Interviewer: The target is a bacterial DUF4440 domain-containing protein: MNSSFEHALAHHLDTIRRKDIKAFCDTLIQDERLTLILPNGTLMQGYDAIAEFHQHWFADPDWSMTLEQLSTTQTAEMANALFSVVYDDLDPDGKPYRLRYFLSLTFVLEDEQWRLLLDQNTMLPDHSG

The starting binder is a nanobody: QVQLQESGGGLVQPGGSLRLSCAASGSIFENLYFGWYRQDPGKGRELVALILSGGSTQYAGSVKGRFTISRDNAKNTVYLEMSSLKPEDTAVYYCNALDTPKIRRLKDFWGQGTQVTVSS

Here is the predicted structure of the unmutated complex.
């Protein structure tokens, strides 16, 4: 069943690319265990706040992400994928900006379904500024 | 530029109640996320409560059921209602704002803190 993690991961990432909030939320652990760490270090825990955050984020048509998968690690009931991210967006004045960060996604297998447990982002320093 | 001013801290007996207030200025209040953090000397800041612009909230397990975060957009003010206070709630409480016009490019702002002391 290792292919089921790869399918769940690909599906999760596709919901983000499509900005499909309903499909995205269906890929999450839907209780207090769900954890998001934002690039600035803000910690969010619990499904309700994290779902609202993504609803706000997905409503913004300006941004896009390019991901490069760096690794995956899998056990019987937990799996992780690590990515390098290039995040392109417009500021409120319409001026382009770019962020670079690592994205670590941890999934757990419960009831024969892989669901996201932890979404951790680590900002890469901009050496020019 | 967001400026935050906390008030409402003080000395209270165990089992008592306090309301902390955080007045915000310098940005569109409705777009900000707000949090209350607390810090013991020599330790890192602990998230106590978070409220998003759409009203979703999050609480630390140690305060859930006793503390309530709320926002009043008309007054540009965030509150932390604290009840059933315990000696372990003693800390400096900080208001935090996240300016979120672009949600992956967050800027955070901090107040100077207000002391809450729970003791007999």
């Amino acid at each position: 069943m290792n292919s089921s993690f790869e399918h769940a991961l690909a599906h999760h990432l596709d919901t983000i690319r499509r900005k499909d909030i309903k499909a995205f939320c269906d890929t999450l652990i839907q209780d207090e265990r769900l954890t998001l760490i934002l690039p600035n270090g803000t910690l969010m825990q619990g499904y309700d706040a994290i779902a609202e955050f993504h609803q706000h984020w997905f409503a913004d048509p300006d941004w896009s992400m390019t991901l490069e998968q760096l690794s995956t690690t899998q056990t019987a009931e937990m799996a992780n994928a690590l990515f390098s991210v290039v995040y392109d967006d417009l500021d409120p004045d319409g001026k382009p900006y770019r962020l670079r960060y690592f994205l670590s996604l941890t999934f757990v297998l419960e009831d024969e379904q892989w669901r996201l447990l932890l979404d951790q982002n680590t900002m890469l320093p901009d050496h020019s500024g | 530029q967001v400026q935050l001013q906390e008030s409402g801290g003080g000395l209270v007996q165990p089992g008592g109640s306090l309301r902390l207030s955080c007045a915000a200025s310098g940005s569109i209040f409705e777009n900000l996320y707000f949090g209350w953090y607390r810090q013991d000397p020599g330790k890192g800041r602990e998230l106590v409560a978070l409220i998003l612009s759409g009203g979703s909230t999050q609480y630390a397990g140690s305060v859930k059921g006793r503390f309530t975060i709320s926002r009043d957009n008309a007054k540009n003010t965030v509150y932390l209602e604290m009840s059933s206070l315990k000696p372990e709630d003693t800390a400096v409480y900080y208001c935090n704002a996240l300016d979120t016009p672009k949600i992956r490019r967050l800027k955070d702002f901090w107040g100077q803190g207000t002391q809450v002391t729970v003791s007999s």

How does it sit?

Designer: Every structure and binding outcome here is computed, not measured. Numbering runs sequentially along each chain, not by an antibody scheme. The binder's Y33 in CDR1, together with CDR2, covers the target's strand residues M44 and Q45 and the helix carrying A49, E52, F53 and H56. In CDR3, I103 rests against the target's F53 and W57, R104 lies beside W57 and Y87, and K102 forms salt bridges with the target's D60, D62 and D89.

Interviewer: Is L106Y, in CDR3, predicted to be deleterious to binding?

Designer: Yes, deleterious. The leucine lies against the target's L38 and N40, whereas the tyrosine meets D91, P92 and Y97 and hydrogen-bonds to Y97 and the L90 backbone. The pose shifts, and although the binder's I103 gains contacts, its K102 loses the salt bridge to D62, and Y33 and P101 lose packing. Those losses probably outweigh the gains.

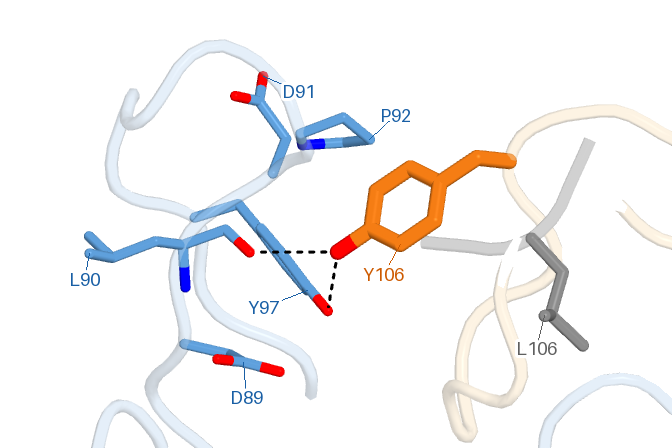
L106Y near the target's L90, D91, P92 and Y97, with the old binder laid onto the new pose, the old side chain gray, the new orange and target residues blue. These views use one predicted model apiece and draw its polar contacts as dashes; some don't hold up in repeat predictions, and the text doesn't count them.

Interviewer: Is the L98N variant a weaker or stronger partner?

Designer: Much weaker, the model suggests, with no reliable pose. This CDR3 leucine sits against the target's T42, and a polar amide may be a poor substitute in a nonpolar contact.

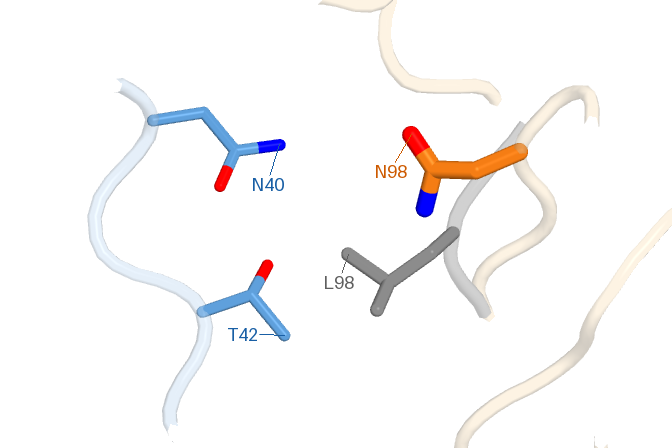
L98N beside the target's N40 and T42.

Interviewer: Any binding penalty from Y33H/R105K/L106W?

Designer: Yes, a large predicted penalty, and no dependable placement. The binder's Y33 normally touches the target's M44 and F53 and hydrogen-bonds to H56, while R105 lies on Y97 and L106 on L38 and N40. With all three altered, none can be singled out.

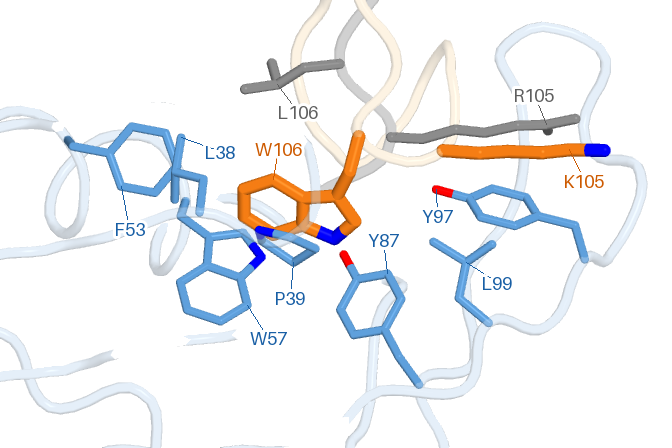
R105K and L106W with target residues including L38, P39 and Y97.

Interviewer: Is T100I, also in CDR3, deleterious?

Designer: Yes, severely so in the prediction, which finds no convincing complex. The threonine has no consistent contact with the target, so contacts don't explain this.

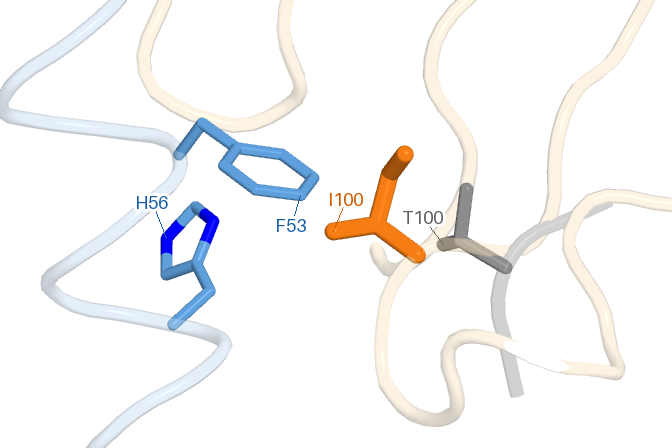
T100I near the target's F53 and H56.

Interviewer: Does D108G make a weaker or stronger partner?

Designer: A far weaker one, as modelled, without a settled pose. The aspartate only grazes the target's N40. A glycine might loosen CDR3, but the contacts offer little explanation.

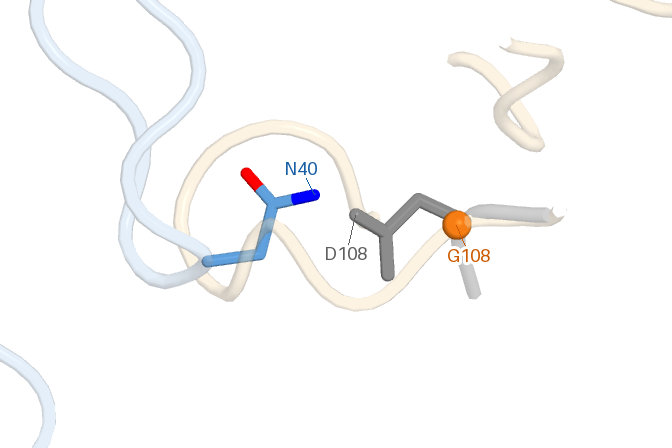
D108G near the target's N40, with the variant laid onto the earlier design's pose.

Interviewer: Any penalty from G55D, in CDR2?

Designer: Yes, a heavy computed penalty, and the placement becomes uncertain. The glycine just brushes the target's E52. Aspartate could repel that acid, or strain a turn that relies on glycine's flexibility.

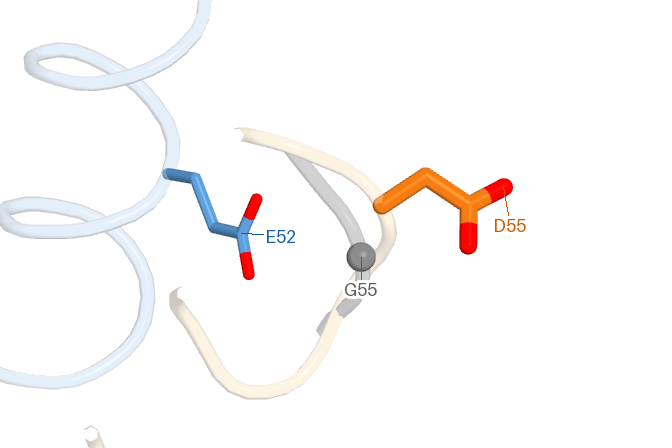
G55D beside the target's E52.

Interviewer: Is Q58Y, further along CDR2, deleterious?

Designer: Yes, it is predicted to be very damaging, leaving no trustworthy pose. The glutamine lies along the target's M44 and Q45 and hydrogen-bonds to the Q45 backbone. A rigid aromatic ring may be too bulky to keep that arrangement.

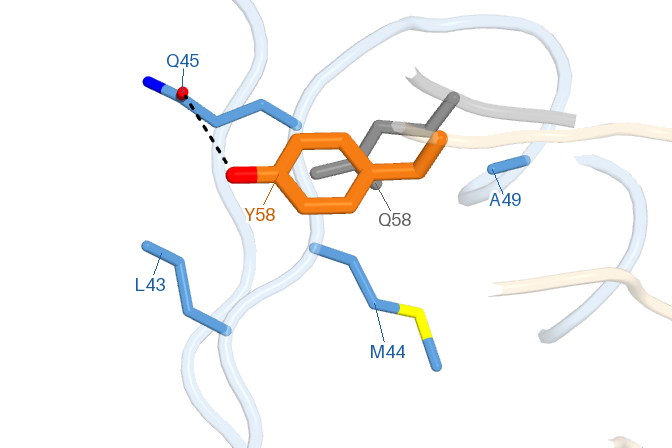
Q58Y with the target's L43, M44, Q45 and A49.

Interviewer: Is the I103A variant weaker or stronger?

Designer: Stronger, by the prediction, and it becomes the best design so far. Alanine still touches the target's F53 and W57, as isoleucine does. Elsewhere, the binder's L50 and K102 lose some packing, and R104 loses its hydrogen bond to the target's N121. The contacts therefore don't explain the gain, though a methyl group may fit those rings more comfortably.

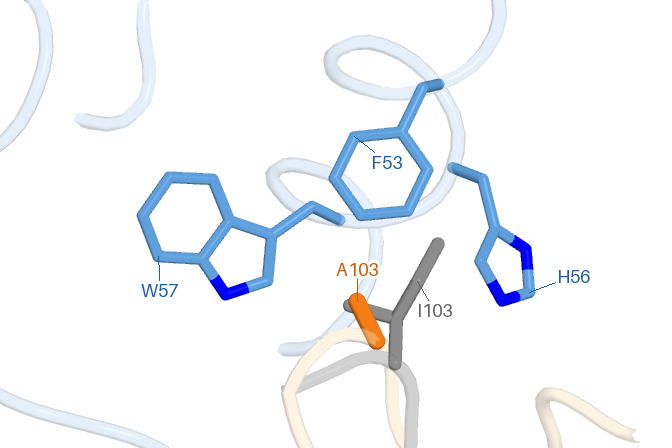
I103A against the target's F53, H56 and W57.

Interviewer: On that background, any penalty from G55E/K102L/R104N?

Designer: Yes, a steep one is predicted, with no reliable docking. Leucine cannot make the binder's K102 salt bridges, asparagine is short for R104's place among the target's P39, W57 and Y87, and position 55 again brings an acid near the target's E52. Any of these could contribute.

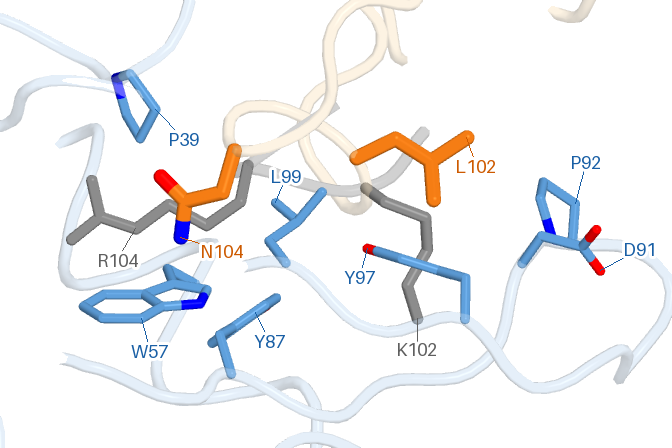
K102L and R104N with target residues including P39, W57, Y87, P92 and Y97.

Interviewer: Is Q58T deleterious?

Designer: No, it is predicted to be advantageous, and it joins I103A in the best design so far. Threonine keeps glutamine's contacts with the target's M44 and Q45, backbone hydrogen bond included. The binder's L50 regains the target's M44, and R104 bonds to N121 again. Set beside the tyrosine result, this suggests a compact polar side chain suits the strand.

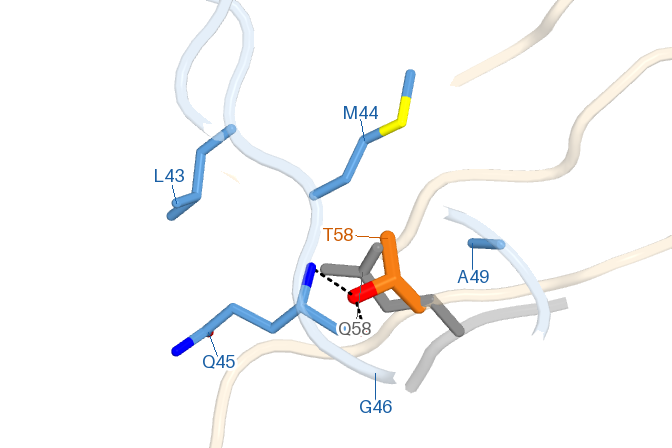
Q58T with the target's L43, M44, Q45, G46 and A49.

Interviewer: Is S56W, in CDR2, a weaker or stronger partner?

Designer: Far weaker, the calculation indicates, with no credible pose. The serine nestles against the target's D48, A49 and E52, hydrogen-bonding to E52 and the D48 backbone. Tryptophan probably crowds this polar spot on the helix.

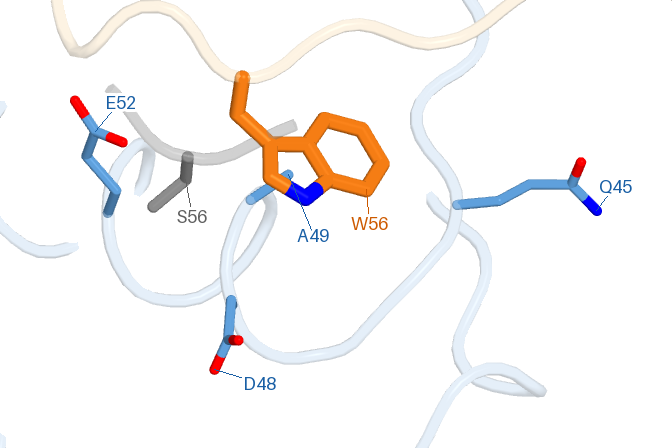
S56W with the target's Q45, D48, A49 and E52.

Interviewer: Any penalty from R104M?

Designer: None predicted, and no bonus either, so it isn't kept. Methionine gives up arginine's hydrogen bond to the target's N121, retains P39, W57 and Y87, and adds L38 and F53. Extra nonpolar packing seems to offset the lost bond, implying that the charge is dispensable.

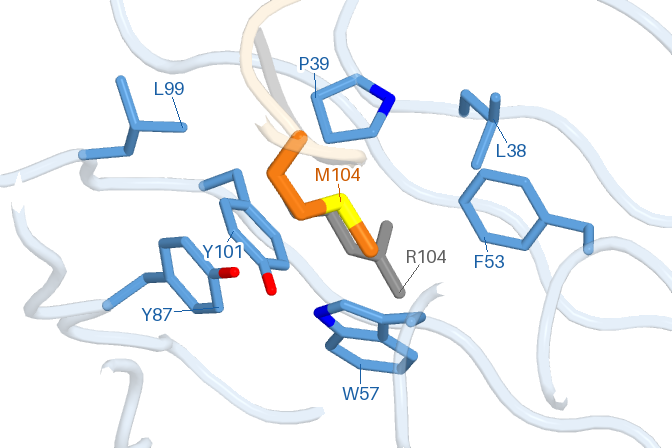
R104M among target residues including L38, P39, F53, W57 and Y87.

Interviewer: Is L50Y/L52Y/R105Y deleterious?

Designer: Yes, greatly so in the model, which cannot place the binder with confidence. Both CDR2 leucines touch the target's M44, and L52 also meets A49, E52 and F53. Larger rings may overfill that space, but the accompanying change at R105, on the target's Y97, prevents assigning blame.

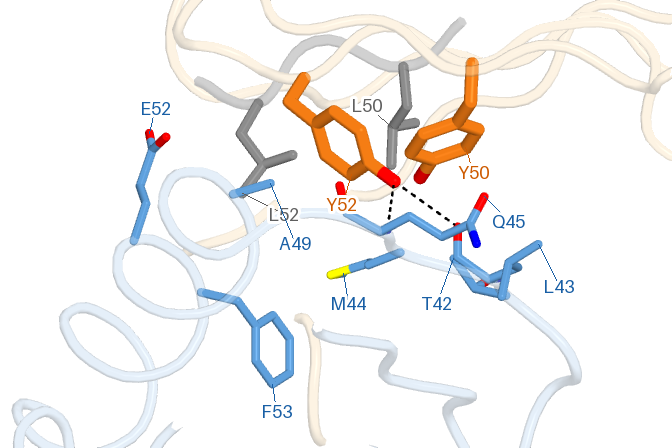
L50Y and L52Y with target residues including M44, A49, E52 and F53.

Interviewer: Is T100L weaker or stronger?

Designer: Neither, going by the prediction, so threonine stays. Both residues only skim the target's H56. The contacts don't reveal why leucine is tolerated here while isoleucine, tried on the starting design, is not.

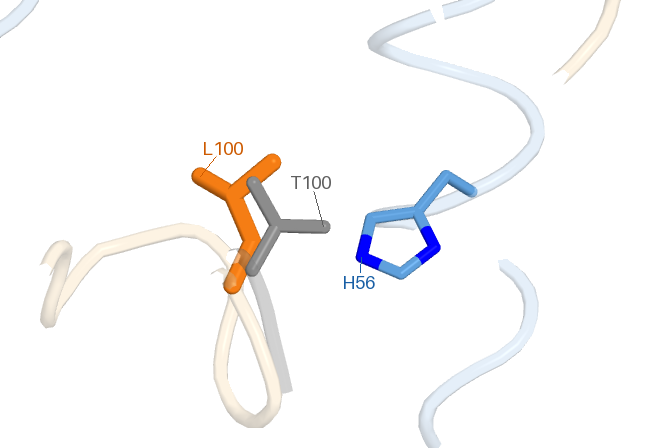
T100L near the target's H56.

Interviewer: Any penalty from R105L?

Designer: The model shows neither penalty nor bonus, and arginine stays. Leucine keeps the contact with the target's Y97 and adds D91, while the binder's R104 loses its bond to N121. Packing, more than charge, seems to be what this position supplies.

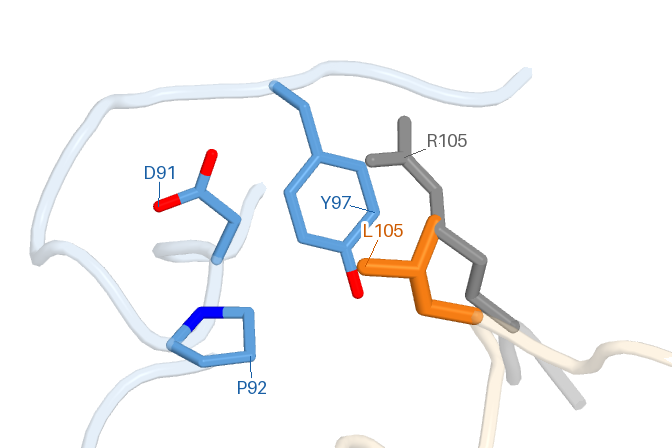
R105L with the target's D91, P92 and Y97.

Interviewer: Is S56N/P101E/R104M deleterious?

Designer: No, it is predicted to be advantageous, and all three changes are kept. The binder's N56 preserves serine's hydrogen bonds to the target's E52, though not to the D48 backbone. E101 touches the target's P92, as proline does. M104 loses the N121 bond but adds F53 and Y101 to its contacts with the target's P39, W57 and Y87. Since R104M alone is neutral, the gain presumably involves one or both of the others, but no step separates them.

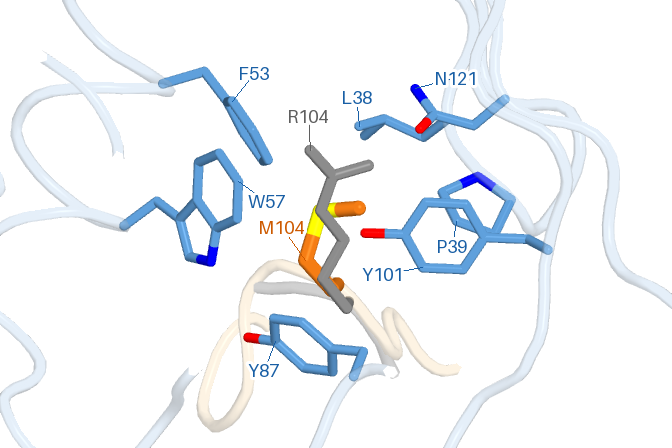
R104M among target residues including P39, F53, W57, Y87, Y101 and N121.

Interviewer: Which design comes out best overall?

Designer: The one carrying S56N/Q58T/P101E/I103A/R104M, which has a confidently modelled interface and is predicted to bind far better than the start: QVQLQESGGGLVQPGGSLRLSCAASGSIFENLYFGWYRQDPGKGRELVALILSGGNTTYAGSVKGRFTISRDNAKNTVYLEMSSLKPEDTAVYYCNALDTEKAMRLKDFWGQGTQVTVSS

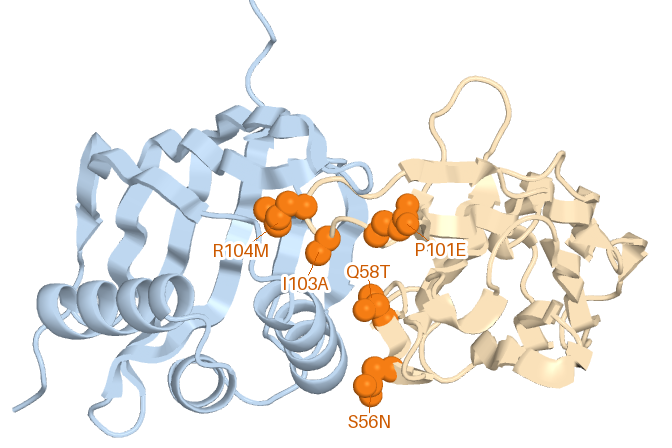
The whole final complex, with the target pale blue, the binder pale orange and side chains that differ from the start as orange spheres.

Interviewer: What does this target want from a binder?

Designer: Around the target's M44, Q45 and neighboring helix, the predictions favor a close fit. The binder's Y33, L50 and L52 supply packing, a compact polar residue at 58 bonds to the Q45 backbone, and serine or asparagine at 56 joins the G54 backbone in bonding to the target's E52.

In CDR3, they favor a small side chain at 103 against the target's F53 and W57, and a long, flexible one at 104, charged or not, beside W57 and Y87. The binder's K102 meets the target's acidic D60, D62 and D89 in every improved design, although it is never changed alone. Leucines are preferred to the alternatives tried at 98 and 106, while 105 accepts arginine or leucine against the target's Y97.

The predictions disfavor large aromatics at binder positions 56, 58 and 106, and an acid at 55. They also warn against treating lightly contacting residues as free to change, since G55D, T100I and D108G each leave the binder without a reliable pose.